# Designing a minibinder for a YchJ-like NTF2-like domain

The target is a YchJ-like middle NTF2-like domain-containing protein from Gammaproteobacteria.

Target sequence: MLCFCKSGESFSNCCEALLSGKTQADTCEQLMRSRYSAFAVGNAAYLLTTSSTNLAKTLTEQELIETCDTFSFVHLDVLNHQQDTVEFIAHLLLGDQHHQIHERSHFIKQSGNWKYDTGQLSDTPIIKLSRNDACPCQSGKKFKKCHSV

Starting binder: RNPFRELIEYLASEEGREFRRELYRFVMANGLPGFSGATEDDFLDPENFQIIFGHVGLQFIFGMTPEQKEEFRRLLREALER

Computed backbone of the complex, before any changes:
């Protein structure tokens, strides 16, 4: 199956090995994509272990579980990346509400591993979807025939 | 069943009205992104609040400082103890 992070690669060849701990991210983009996939599958432990020490202190695993259970993560657009930053838009659903996270994320290395450290959020609209709106997952289906069911 | 949805429904009810007012003040005092032009009445309206609270939840994970997270936890804890 295709990876949740929308890289166009299979899950097994993209994020699965990172989520399982078999491999480590070589770039901050790879880490960011794996964290998106972790949100999509509800892997809160991976989100904590891939956060910087300072960030991890500000969150609990339970708070991350609640976010993963509350929102469906349905699409990811990576807009650009540099050596230690990634800019992306994640598309989320809460019922009929379309939420977006537009962030420029900053990453650091701790003990040789990439970690997510901070991000700058841009304003994004919250859209209440109608049955006949295009689904934010970009499958080409109407919302009613896709993520509303 | 989704515990977050039950939380939203409780906080959007009459029992949660004071929390919604307190949340509005918190959001405005901290300048959280995505709330430009929002009013106290938007937060107090149960239907609008359900949308608003979802967005605040995302700010908690992705945007709030450690101090803002602790203040939000305090507001929520106090609302649930009422």

All structures and binding outcomes here are computer predictions, not measurements.

## F4M and I61Q

As far as predicted binding goes, F4M with I61Q is detrimental. Binder position 4 still rests on the target's T70. In helix 4, I61 packs against the target's F39, L64 and T67, whereas glutamine reaches only T67, with a hydrogen bond. That bond probably cannot repay the lost hydrophobic packing. The starting design remains the baseline.

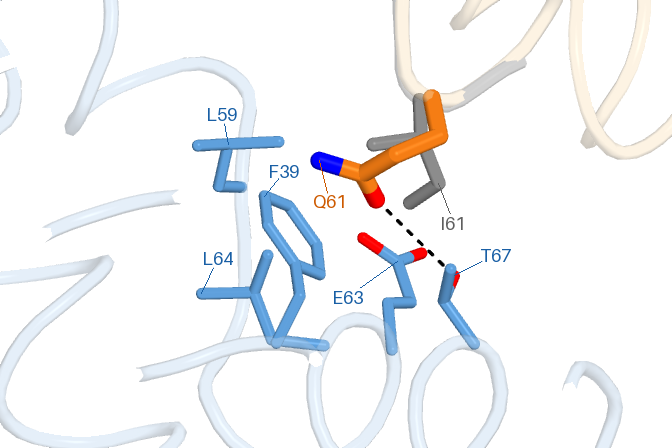
I61Q near target F39, L64 and T67, with the old side chain gray, the new one orange and target residues blue. Dashes in these pictures mark polar contacts in a single prediction; the text goes by what most predictions agree on, which may be fewer bonds.

## F62W and R73S

The computed consequence of F62W and R73S is greatly weakened binding. The binder's loop residue F62 normally lies against target F39, I101 and L121, while R73 bonds to target E63 and the T58 backbone. Tryptophan may be too bulky and serine too short, but no reliable complex emerges to show this.

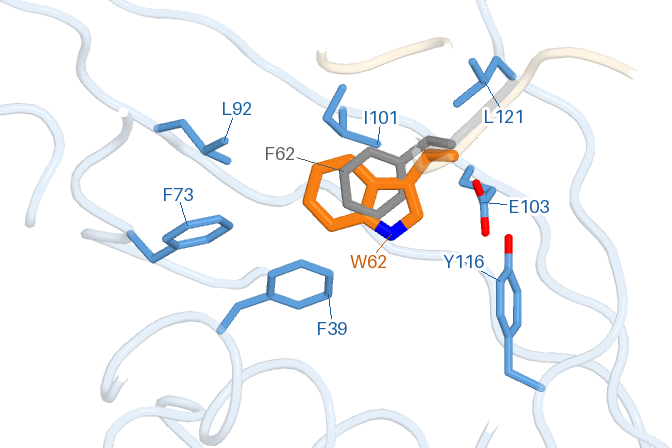
F62W with target F39, I101 and L121.

## F60G and F62D

It seems that F60G with F62D is highly unfavorable to modelled binding. Glycine removes the ring that covers target L59 and E63, and aspartate brings a charge to the greasy patch under the binder's F62. Either could be costly, and the model cannot place this binder with confidence.

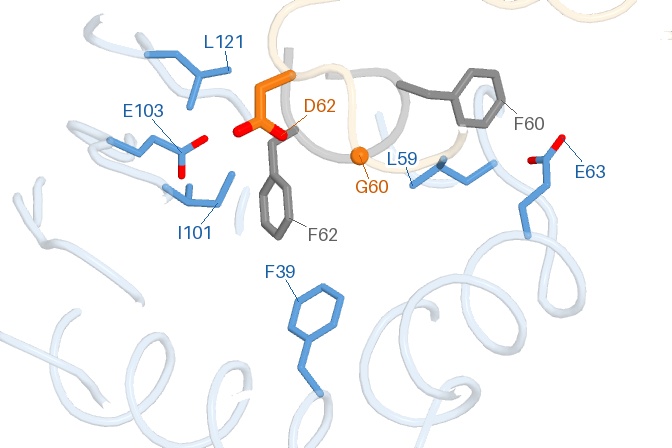
F62D and F60G laid onto the earlier pose, near target F39, L59, E63 and I101.

## P33V, F60L and F62Q

P33V, F60L and F62Q together make the binder far inferior to the baseline in predicted binding. The binder's P33 normally touches target L121, but with no trustworthy pose the new contacts are unknown. Giving up both aromatic rings again is a plausible cause.

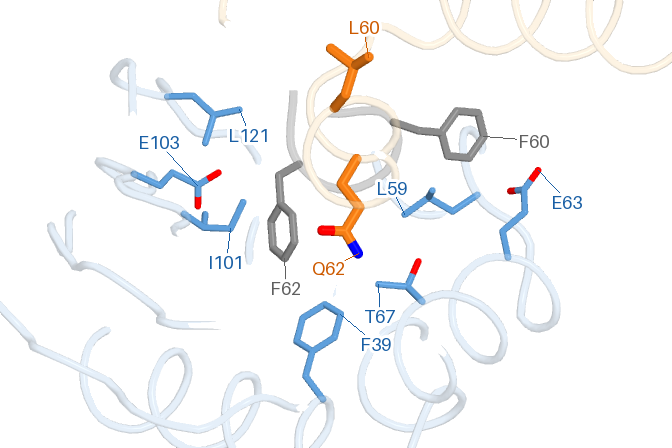
F62Q and F60L laid onto the earlier pose, near target F39, L59, E63 and I101.

## N2T and G34S

Predicted binding strength with N2T and G34S is much higher than for the baseline. Binder position 2 has no stable target contact before or after. In a binder loop, S34 keeps glycine's backbone hydrogen bond to target D123 and adds one to the T124 backbone. The binder's H55 also gains a bond to target H99, though F62 leaves L121. Serine's small hydroxyl plausibly suits this exposed backbone, but its effect is not isolated. This design becomes the baseline.

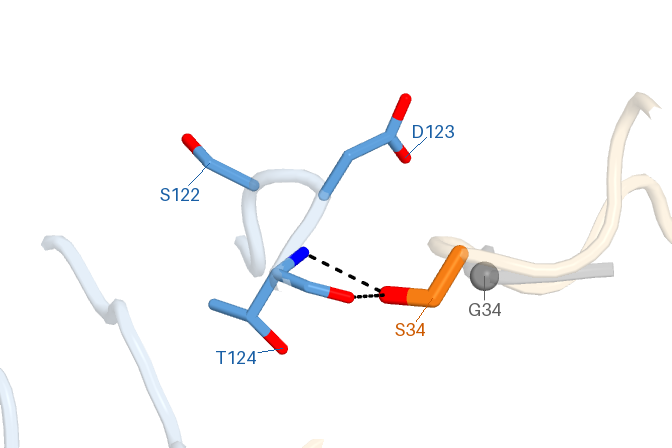
G34S beside target S122, D123 and T124.

## P33V and H55R

For predicted binding, P33V with H55R is detrimental. V33 shifts from target L121 to D123. R55 keeps its contact with target I126 but gives up H99 for the T124 backbone. The binder's S34 loses its T124 bond, and E47 loses its salt bridge to target K128. The longer arginine may disturb a network that histidine fits.

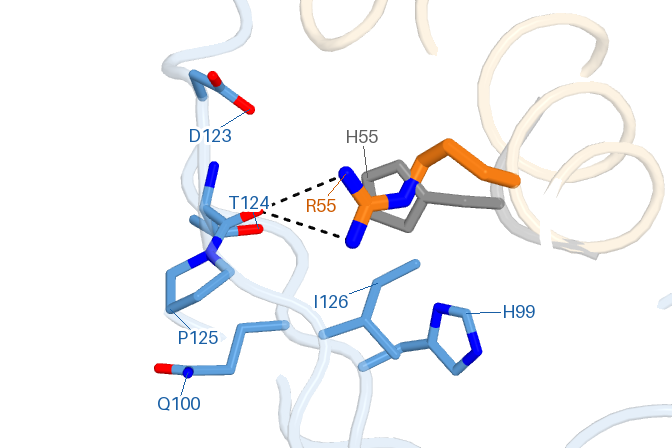
H55R among target H99, T124 and I126.

## S34L, L58I and F62M

The expected consequence of S34L, L58I and F62M is much weaker binding. L34 trades its hydrogen bonds for contact with target L121. I58 retains target F71 and I101 but loses L92 and H99, while M62 leaves F39 and only grazes I101. Shape appears to matter here as well as hydrophobicity.

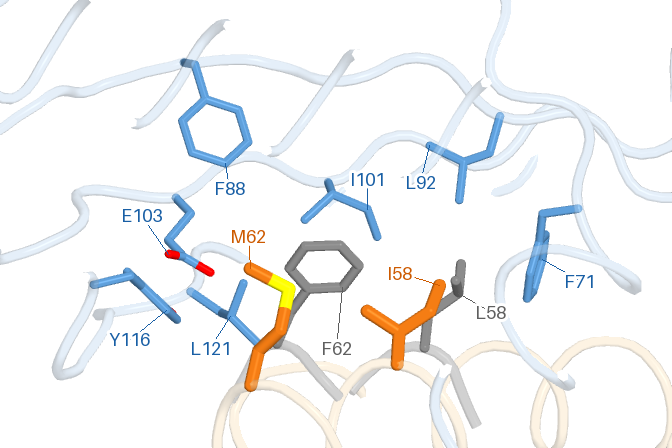
L58I and F62M near target F71, L92 and I101.

## L58E and F60Q

In the model, L58E with F60Q seems highly unfavorable to binding, and no dependable pose results. The binder's L58 normally nestles among target F71, L92, H99 and I101, where burying a carboxylate would likely be expensive. Glutamine also removes the ring resting on target L59.

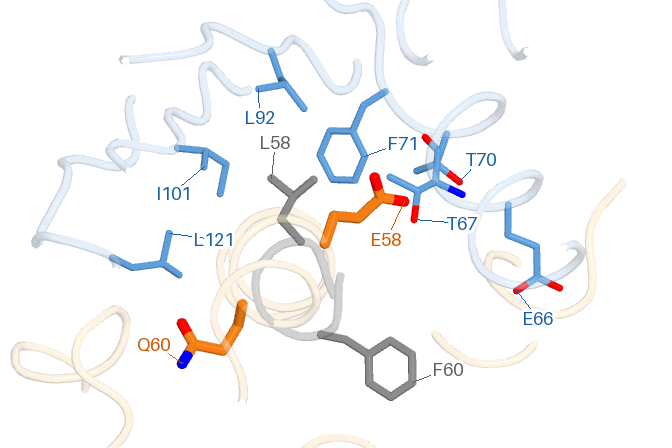
L58E and F60Q laid onto the earlier pose, near target T67, F71, L92 and I101.

## I51L and G54A

I51L and G54A make the binder superior to the baseline in computed binding. Both lie in helix 4. L51 keeps isoleucine's contacts with target Q97 and I126, and A54 packs on target F71, which glycine only brushes. The binder's F35 also gains contact with I126. The added methyl may fill a small gap, and both new residues favor helices. The pair is carried forward.

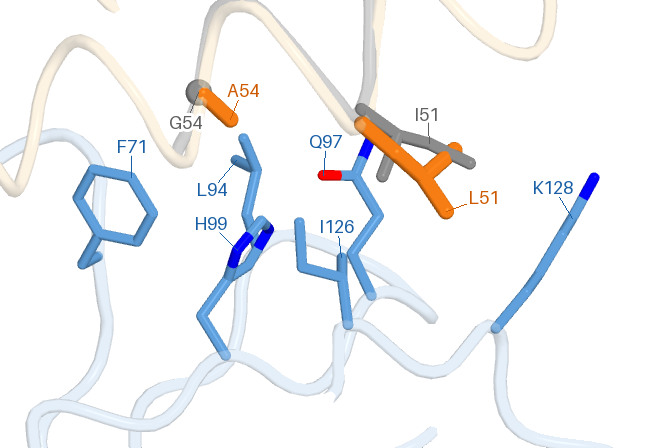
I51L and G54A near target F71, Q97 and I126.

## L58E and G63V

Modelled binding strength with L58E and G63V is far lower than for the baseline, with no convincing complex. Valine may strain the binder loop where G63 skims target L121. Still, this second large drop with glutamate at position 58 suggests that its hydrophobic site tolerates charge poorly.

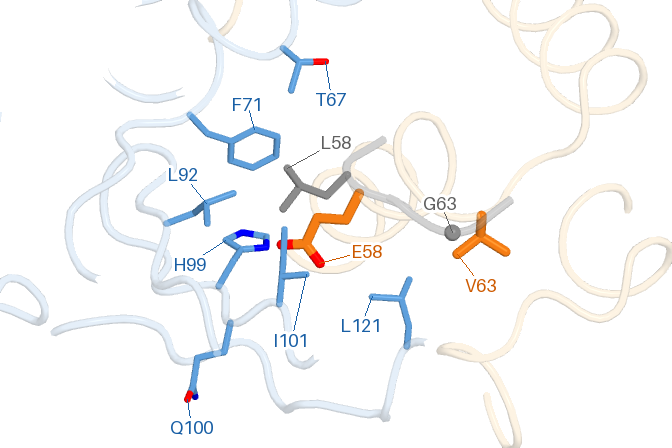
L58E and G63V with target F71, L92, I101 and L121.

## P3A, R5Q and I8M

For predicted binding, the helix 1 changes P3A, R5Q and I8M are beneficial. A3 makes a backbone hydrogen bond to target E66, plausibly using the amide hydrogen that proline lacks. Q5 keeps arginine's contact with target L94, and M8 packs against that leucine where isoleucine hardly reaches. The binder's T2 also settles onto target T70. The credit cannot be divided, and all three join the baseline.

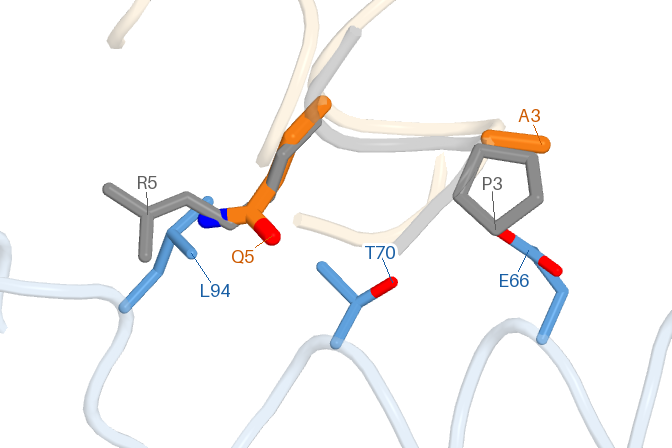
R5Q and P3A with target E66, T70 and L94.

## P33F and P66T

The predicted consequence of P33F and P66T is weakened binding. Binder position 33 still touches target L121, and position 66 still touches target T58, so the contacts do not explain the drop. The prolines may help by holding the backbone in shape.

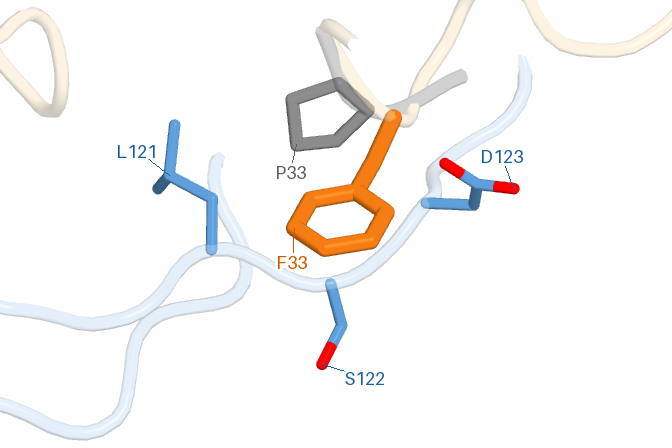
P33F beside target L121, S122 and D123.

## A54K and H55N

It seems that A54K with H55N is unfavorable to computed binding. K54 leaves target F71 for T70 and L94, perhaps because it is too long for alanine's niche. N55 preserves the hydrogen bond to target H99 but loses I126. The binder's T2 also lets go of target D69 and T70.

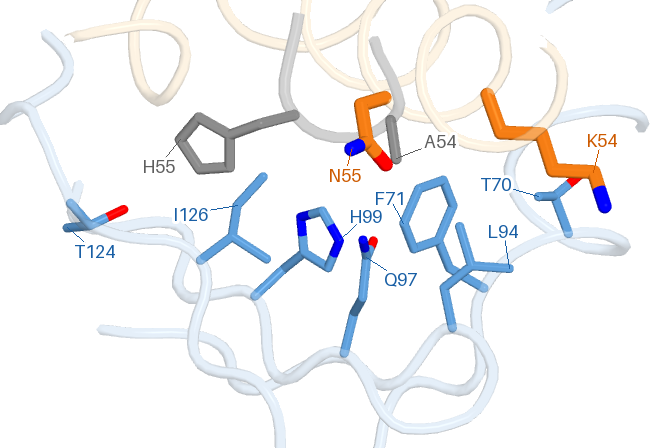
H55N and A54K near target F71, L94, H99 and I126.

## A3R and M8W

A3R and M8W leave the binder inferior to the baseline in predicted binding. Despite its opposite charge, R3 scarcely contacts target E66, and the backbone bond disappears. W8 reaches target Q97 as well as L94, but the binder's Q5 and T2 lose packing on L94 and T70, respectively. The added bulk may unseat helix 1.

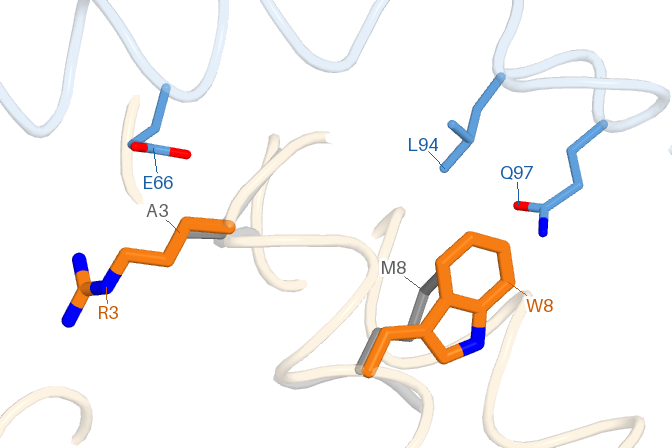
M8W and A3R with target E66, L94 and Q97.

## A3E and F60H

Expected binding strength with A3E and F60H is lower than for the baseline. E3 loses the backbone bond and puts a like charge beside target E66, while the binder's T2 loses D69 and T70. H60 hydrogen-bonds to target E63 but gives up L59. Repulsion and lost packing may both contribute.

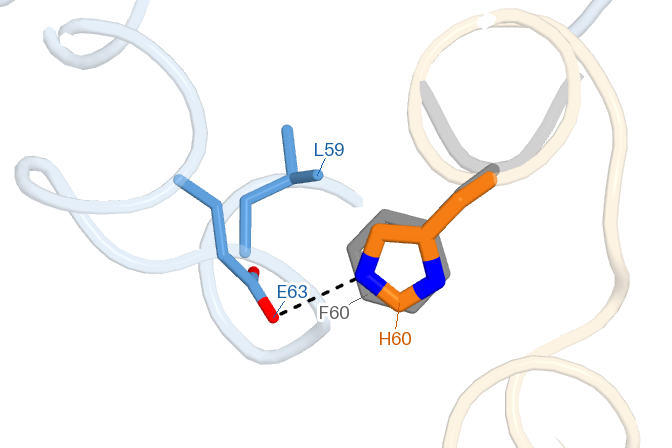
F60H beside target L59 and E63.

## E47D, F62Y and R73A

As far as predicted binding goes, E47D, F62Y and R73A together are severely detrimental, leaving no credible pose. Aspartate shortens the side chain that pairs with target K128, and alanine cannot form the salt bridge to target E63. Tyrosine adds a hydroxyl beside hydrophobic target F39 and I101. Any of these could be responsible.

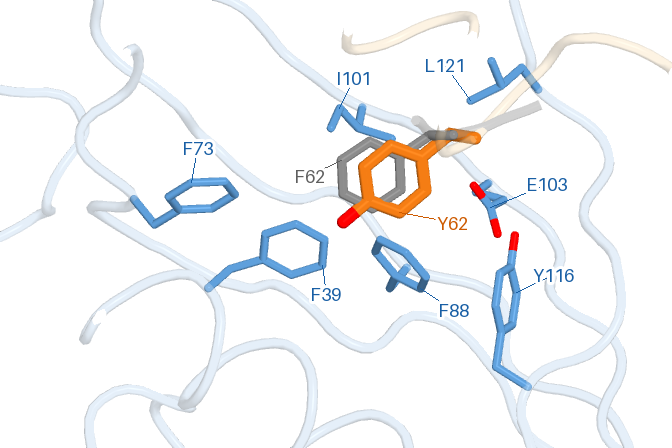
F62Y near target F39, I101 and E103.

## The best design

The best design carries N2T, P3A, R5Q, I8M, G34S, I51L and G54A. It is predicted to bind far better than the starting binder, with a confidently modelled interface.

Final sequence: RTAFQELMEYLASEEGREFRRELYRFVMANGLPSFSGATEDDFLDPENFQLIFAHVGLQFIFGMTPEQKEEFRRLLREALER

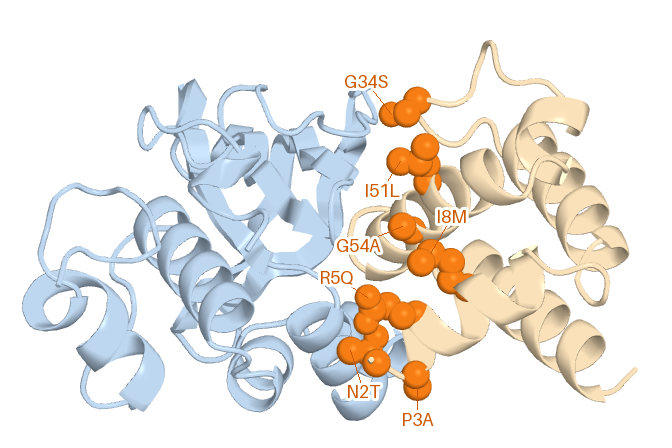
The whole final complex, with the target pale blue, the binder pale orange and the side chains that differ from the start as orange spheres.

## What this target wants

The predictions favor a closely fitted hydrophobic center, with these preferences inferred from changes made in combination. Binder L58 sits against target F71, L92 and I101, F60 against L59, I61 against F39 and L64, and F62 against F39 and I101. Every design replacing L58 or F62 fares far worse, even with similar side chains.

Around that center, the predictions favor modest sizes and well-placed polar groups. Binder S34 bonds to target D123 and T124, A54 fits against F71, and H55 bridges H99 and I126. Binder L51 rests on Q97 and I126, M8 covers L94, and A3 offers its backbone to E66. The salt bridges from binder E47 to target K128 and from R73 to E63 appear worth keeping, as do the binder's prolines at 33 and 66.

The predictions disfavor polar or charged residues in the hydrophobic center, long charged side chains at binder positions 3, 54 and 55, and trading established packing for a lone hydrogen bond.